The target is a protein annotated as polyketide cyclase / dehydrase and lipid transport.

Target sequence: MTQRRITLIMPASAAEAFEAFHNHDIRRQWDTLLSAAGVEGGGNHPYIGAITFNQGRGWKRHFALRTRFVNYLPPKVAAAVLVEPAGWFHWWAASMRHRDLGNQTSELIYTFNVQLRPRWLGWLLDPLVQRIFEYETRQRFAAMAGYLRDRNDTQAS

Starting minibinder sequence: MSEEEYMEILRDMRIFARAMVKYGITDKDNVLRHLNFFYSDVIDFETVKRGFERVIREDPDLEAVLG

Predicted complex (target, then binder):
Amino acid sequence: MTQRRITLIMPASAAEAFEAFHNHDIRRQWDTLLSAAGVEGGGNHPYIGAITFNQGRGWKRHFALRTRFVNYLPPKVAAAVLVEPAGWFHWWAASMRHRDLGNQTSELIYTFNVQLRPRWLGWLLDPLVQRIFEYETRQRFAAMAGYLRDRNDTQAS
Amino acid sequence: MSEEEYMEILRDMRIFARAMVKYGITDKDNVLRHLNFFYSDVIDFETVKRGFERVIREDPDLEAVLG
């Protein structure tokens, strides 16, 4: 499987970064790329087996992805796979790992892959779509980092 | 890689494998392909394969499904 990887340093502990992404009440505060997100059946946090949905903004609101968590071990790792093909998407999977570095910082490693359907079209366009997802994901993590920095500055003495 | 780090990876891999099997990914080669994807940032394929085989041997529920 082809994958793309994003590695970033977050201005927060692994626990804080993990919570900011996976607590949907917090995520809505900083994630300007979403028009809707949540856990099916309610609740603010995923769990192993939970189905979550993520809907983009603008024209992307028509491409909501439903994903199922296959690993969820706060604050270290979360991983999800696409429940069923949706629109042009044949397959999607991602994992997010966190490691504390000390001094209110942590490392975030995000690994993902997306494949389009039909597969012959995906052979042609998967790299482009993966670059678009990577760009958007980097912008999302930049927004999360900004949120975490602002919150920690407000709480610091 | 330290033994402690490796054992943590194996524990996590067991959780991964159990979840995948529970939710319909029950072909051993397909589970291995997913594990290789999810651990691609940490360890190479041969280490994933060796760890997966150990996890199956040590987990009766996984051994029953994945053999």

All structures and binding outcomes described here come from computation, not experiment.

## Trial 1: Position 23

The starting design is the first baseline, the best design so far. With phenylalanine in place of its Tyr23, the model predicts a weaker binder. Tyr23, in helix 1, rests against target Gly49 and Arg68. Removing only its hydroxyl leaves the binder without a reliable placement, suggesting that the polar tip matters.

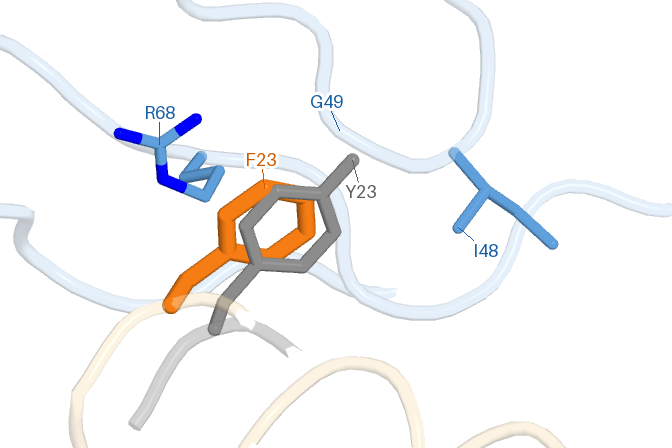
Phenylalanine (orange) in place of binder Tyr23 (gray), with target Ile48, Gly49 and Arg68 (blue). Throughout, dashed lines are the polar contacts of just the one model drawn; the discussion ignores those that don't recur across predictions.

## Trial 2: Position 40

A variant with histidine in place of Ser40 should bind less tightly than the baseline. This helix 2 serine hydrogen-bonds to target Gln3 and Arg5. With histidine the complex becomes uncertain, perhaps because a ring cannot fit where the small hydroxyl does.

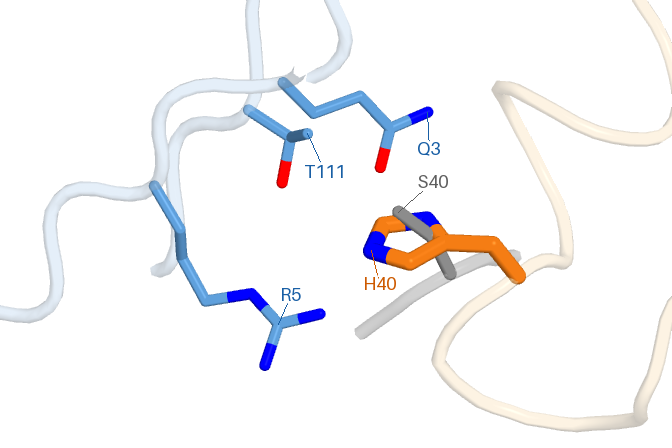
Histidine in place of binder Ser40, with target Gln3, Arg5 and Thr111.

## Trial 3: Position 16

The calculations indicate that threonine in place of Phe16 favors complex formation. The phenylalanine, in helix 1, lies against target Val70, Asn71 and Ala79. Threonine keeps the Val70 contact and hydrogen-bonds to Asn71, so its methyl and hydroxyl groups plausibly suit this partly polar surface. Elsewhere, binder Arg33 reaches target Trp91, while binder Phe37 and Asp41 lose target Met1 and Ile109, respectively. Thr16 joins the baseline.

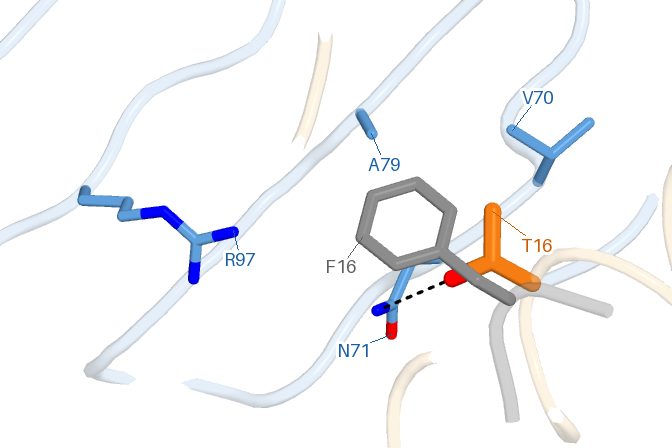
Threonine in place of binder Phe16, with target Val70, Asn71, Ala79 and Arg97.

## Trial 4: Positions 23 and 41

Glutamine in place of Tyr23 and leucine in place of Asp41 give, by the model's reckoning, a far weaker binder. The mutations remove both the ring beside target Gly49 and Arg68 and the loop charge that pairs with target Arg97. No dependable bound structure emerges, and their effects cannot be separated. Neither is kept.

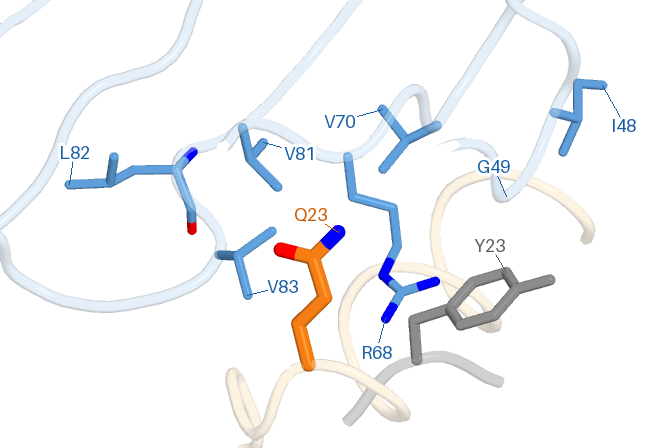
Glutamine in place of binder Tyr23, with nearby target residues including Gly49, Arg68 and Val70.

## Trial 5: Position 23

With proline in place of Tyr23, the binder should hold the target less tightly. Proline still touches target Arg68 but loses Gly49. It also lacks a backbone amide hydrogen and may disturb helix 1. The baseline stands.

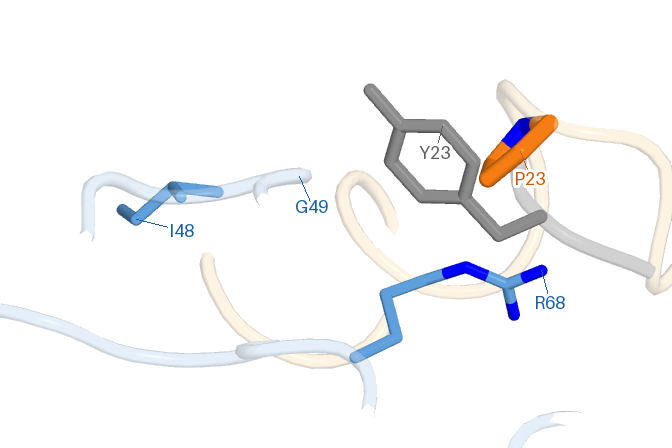
Proline in place of binder Tyr23, with target Ile48, Gly49 and Arg68.

## Trial 6: Position 42

Leucine in place of Val42 is calculated to favor association. In the current baseline this loop valine has no stable contact with the target. Leucine meets target Arg97, probably because its extra length reaches the arginine's hydrocarbon stem, and binder Asp41 regains target Ile109. Leu42 is carried forward.

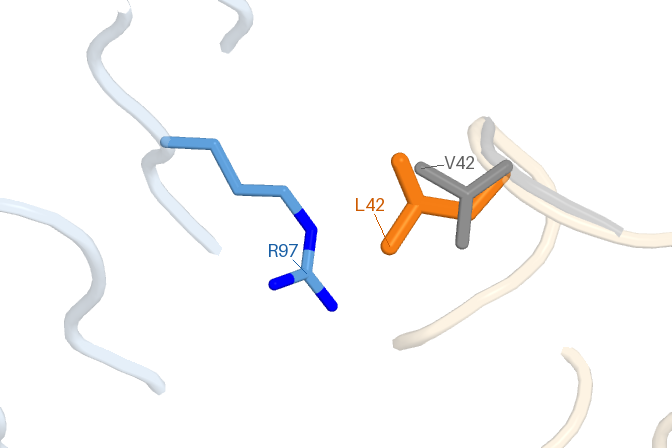
Leucine in place of binder Val42, with target Arg97.

## Trial 7: Positions 8 and 23

Aspartate in place of Glu8 and serine in place of Tyr23 make a weaker binder in the model. The shorter acid loses the salt bridge from helix 1 to target Lys76. Serine hydrogen-bonds to target Arg68 but gives up the ring's packing there and at Gly49, while binder Asp41 leaves target Ile109. Either mutation could be responsible, and both are dropped.

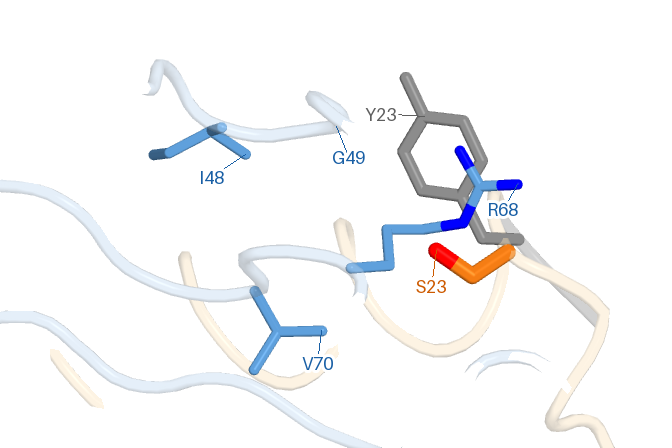
Serine in place of binder Tyr23, with target Ile48, Gly49, Arg68 and Val70.

## Trial 8: Positions 34 and 41

A variant with tyrosine in place of both His34 and Asp41 should bind more tightly than the baseline. His34, in helix 2, touches only target Trp91; Tyr34 adds a hydrogen bond to it and extends over Val81 and Ala93. In the loop, Tyr41 exchanges the salt bridge with target Arg97 for packing and retains Arg5 and Ile109. Target Arg97 now pairs with binder Asp12 and parts from binder Leu42.

The larger rings appear to cover more of the target's strands, although this trial cannot divide the credit. Both enter the baseline.

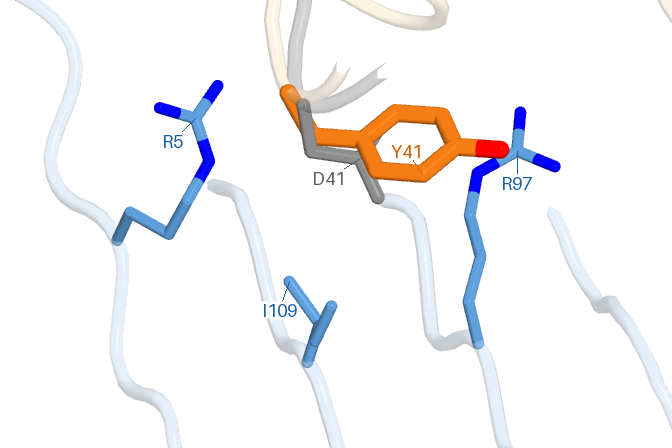
Tyrosine in place of binder Asp41, with target Arg5, Arg97 and Ile109.

## Trial 9: Positions 15 and 33

With valine in place of Ile15 and tyrosine in place of Arg33, the model rates the binder about as good as the baseline. Either side chain at position 15 only grazes target Ile48, Val70 and Asn71. In helix 2, Tyr33 keeps the arginine's contact with target Met1 and adds Trp91. Both positions may be peripheral, and neither mutation is retained.

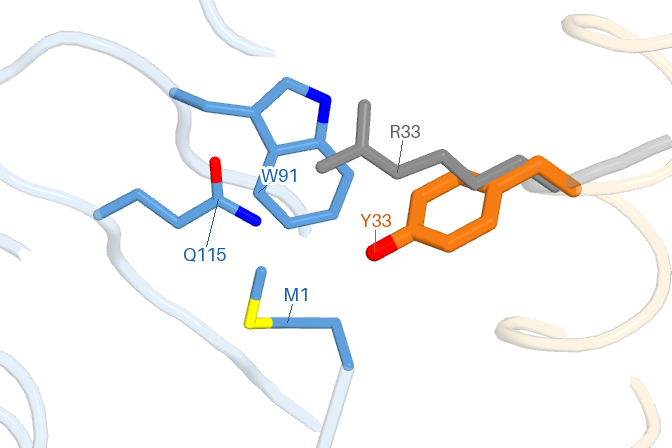
Tyrosine in place of binder Arg33, with target Met1, Trp91 and Gln115.

## Trial 10: Positions 16 and 25

Leucine in place of Thr16, together with phenylalanine in place of Ile25, is computed to strongly disfavor complex formation. The model cannot settle on a bound arrangement. Leucine lacks the hydroxyl that threonine offers target Asn71, and phenylalanine adds bulk at a loop position that had only brushed target Val81. Either could be costly, so the cause stays open. The baseline is unchanged.

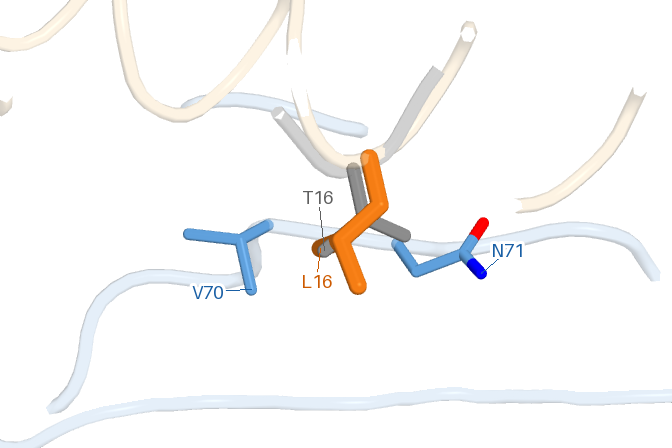
Leucine in place of binder Thr16, with target Val70 and Asn71.

## Trial 11: Position 38

Leucine in place of Phe38 should make binding much less tight. From helix 2, the phenylalanine spans target Val70, Ala79, Val81, Ala93, Ala94 and Ser95, with a backbone hydrogen bond to Arg97. Leucine merely skims Ala79, Ser95 and Arg97, and binder Tyr34 shifts from target Trp91 to Val70 and Ala80. This patch of small side chains seems to need a broad ring to fill it. Phe38 stays.

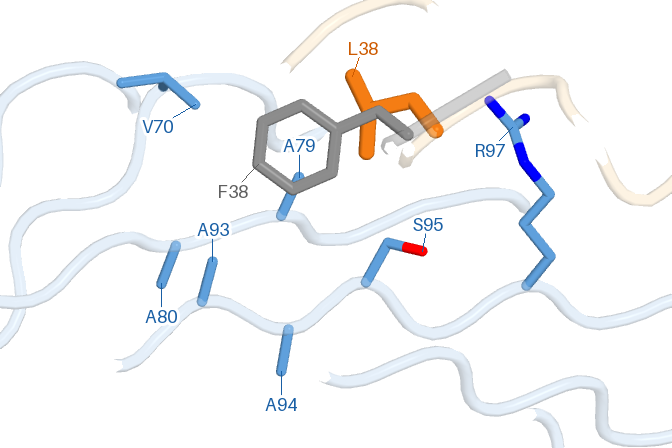
Leucine in place of binder Phe38, with target residues including Val70, Ala79, Ala93, Ser95 and Arg97.

## Trial 12: Position 34

The calculations indicate that lysine in place of Tyr34 disfavors binding. Lysine still lies against target Trp91 but loses the hydrogen bond to it and the contacts with Val81 and Ala93. Binder Phe38 also loses target Ala93 and Ala94, suggesting that the rigid tyrosine helps seat its neighbor in a way a flexible chain cannot. Tyr34 is retained.

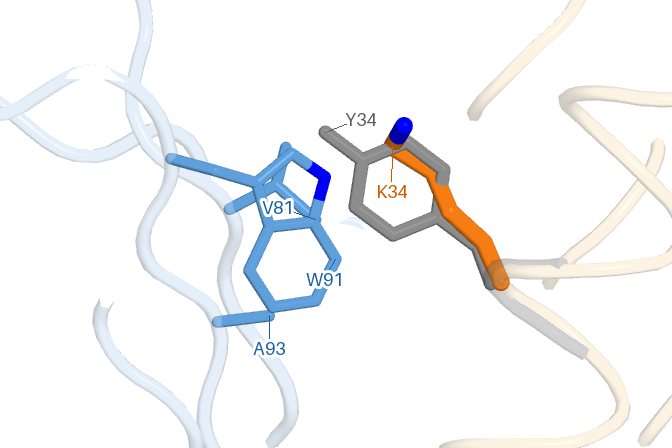
Lysine in place of binder Tyr34, with target Val81, Trp91 and Ala93.

## Trial 13: Position 23

By the model's reckoning, arginine in place of Tyr23 gives a far weaker binder. The packing against target Gly49 and Arg68 gives way to an uncertain complex. Repulsion from Arg68 may compound the loss of the tyrosine, and the mutation is discarded.

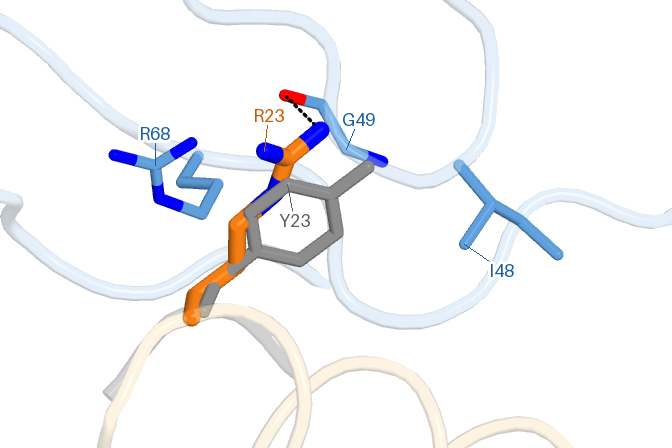
Arginine in place of binder Tyr23, with target Ile48, Gly49 and Arg68.

## Trial 14: Position 12

With histidine in place of Asp12, the design should bind far less tightly. This helix 1 aspartate hydrogen-bonds to target Asn71 and forms a salt bridge with Arg97. Histidine keeps the hydrogen bond and adds target Leu73 and Val77, but loses the bridge.

Although binder Tyr41 gains a hydrogen bond to target Arg97, binder Phe37, Phe38 and Ser40 lose their links to target Thr111, Val81 and Arg5, respectively. The negative charge may therefore help position helix 2 as well. Asp12 remains.

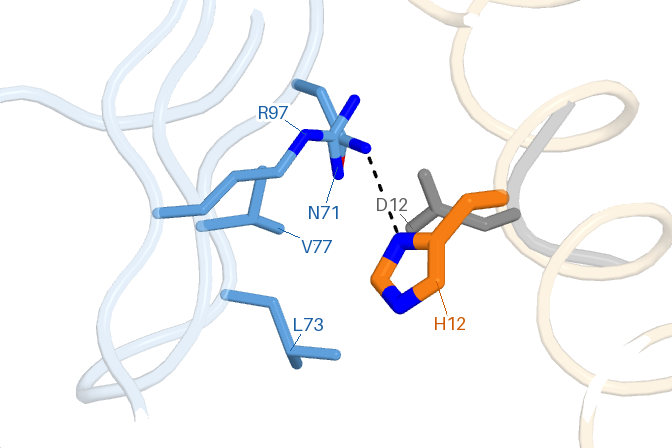
Histidine in place of binder Asp12, with target Asn71, Leu73, Val77 and Arg97.

## Trial 15: Position 41

Phenylalanine in place of Tyr41 is calculated to disfavor the complex. Both rings contact target Arg5, Arg97 and Ile109, so local packing does not explain the result. The backbone hydrogen bond between binder Phe38 and target Arg97 disappears, hinting at an indirect role for the hydroxyl. The baseline keeps Tyr41.

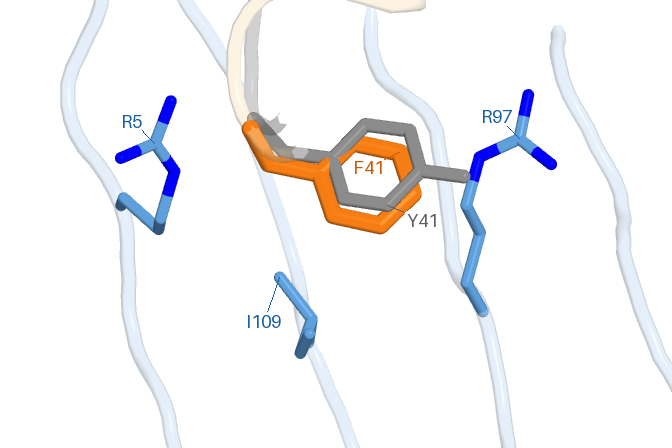
Phenylalanine in place of binder Tyr41, with target Arg5, Arg97 and Ile109.

## Trial 16: Position 15

Lysine in place of Ile15 yields a weaker predicted binder. It rests on target Ile48, which isoleucine only grazes, but target Arg97 loses its salt bridge with binder Asp12 and its packing with binder Tyr39 and Tyr41. A positive charge one helical turn from Asp12 may upset this network. The mutation is set aside.

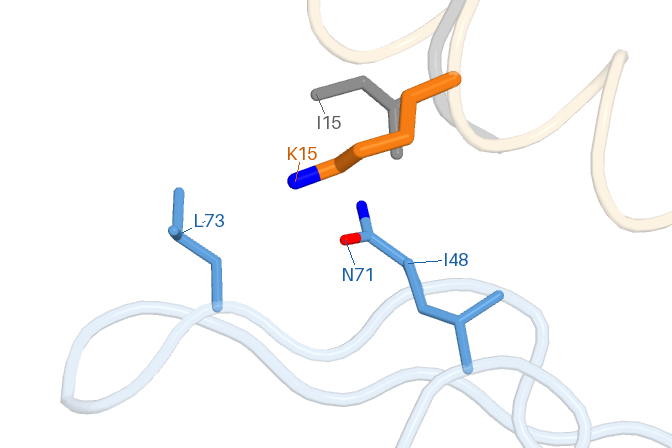
Lysine in place of binder Ile15, with target Ile48, Asn71 and Leu73.

## Trial 17: Position 19

A variant with leucine in place of Ala19 should bind much less tightly. The alanine's methyl group, on helix 1, sits directly against target Val70. Leucine yields no trustworthy placement, probably because the gap is too narrow for it. Ala19 stays.

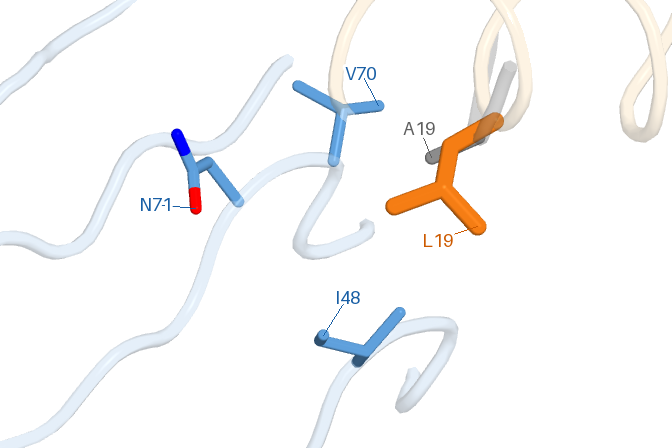
Leucine in place of binder Ala19, with target Ile48, Val70 and Asn71.

## Trial 18: Positions 37 and 38

Tyrosine in place of both Phe37 and Phe38 disfavors association in the calculations. Position 37 loses target Ala93, Ala94 and Phe112, gains Met1, and trades packing on Thr111 for a backbone hydrogen bond. Position 38 loses target Val81 but hydrogen-bonds to the backbone of Ala80. Binder Ser40 and Tyr41 both lose target Arg5. The new polar bonds apparently fail to repay the lost contacts, though neither mutation can be blamed alone. Both are dropped.

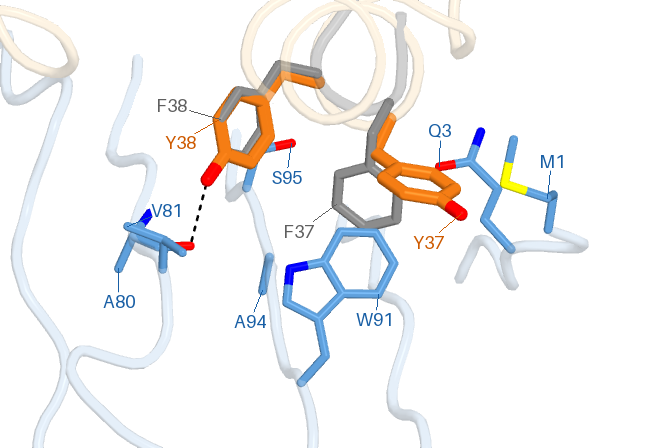
Tyrosine in place of binder Phe37 and Phe38, with target residues including Met1, Gln3, Ala80, Val81 and Trp91.

## Trial 19: Position 37

By the model's reckoning, valine in place of Phe37 makes a stronger binder. From helix 2, valine keeps target Trp91, Ala93 and Phe112, gives up Gln3, Ala94 and Asn113, and replaces packing on Thr111 with a backbone hydrogen bond. Binder Asn30 takes over from Tyr34 in hydrogen-bonding to target Trp91. Binder Ser40 now rests on target Gln3 and loses its bond to Arg5, and binder Glu8 loses target Lys76.

The smaller side chain may let the helix settle more comfortably, but these mixed changes do not establish a cause. Val37 is adopted.

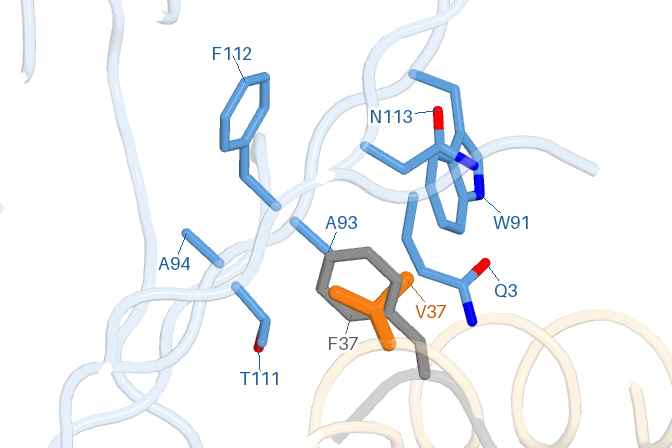
Valine in place of binder Phe37, with target residues including Trp91, Ala93, Thr111 and Phe112.

## The resulting design

The best design overall carries Thr16, Tyr34, Val37, Tyr41 and Leu42, and is predicted to bind far better than the start, with a confidently modelled interface.

Final sequence: MSEEEYMEILRDMRITARAMVKYGITDKDNVLRYLNVFYSYLIDFETVKRGFERVIREDPDLEAVLG

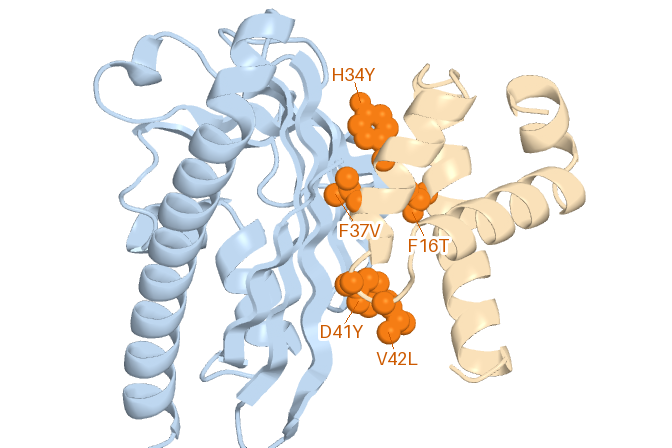
The final complex, with the target in pale blue, the binder in pale orange and side chains that differ from the start as orange spheres.

The predictions favor a binder that covers the target's strands with aromatic residues from helix 2: phenylalanine at 38 over the small side chains around target Ala79 and Ala93, and tyrosine at 34 beside target Val81 and Trp91. Nearby, compact residues do better, with valine preferred to phenylalanine at 37 and serine to histidine at 40. Around target Arg97, the preferred binder residues are aspartate at 12, tyrosine at 41 and leucine at 42, although the Asp12 salt bridge and the Leu42 contact are absent from the final model.

On helix 1, the predictions favor a small, polar threonine at 16 for target Val70 and Asn71, alanine at 19 against Val70, and tyrosine at 23 against target Gly49 and Arg68. They argue against bulk at binder position 19, positive charge at 15 or 23, giving up the acid at 12, removing the rings at 34 or 38, and stripping the hydroxyl from Tyr23 or Tyr41.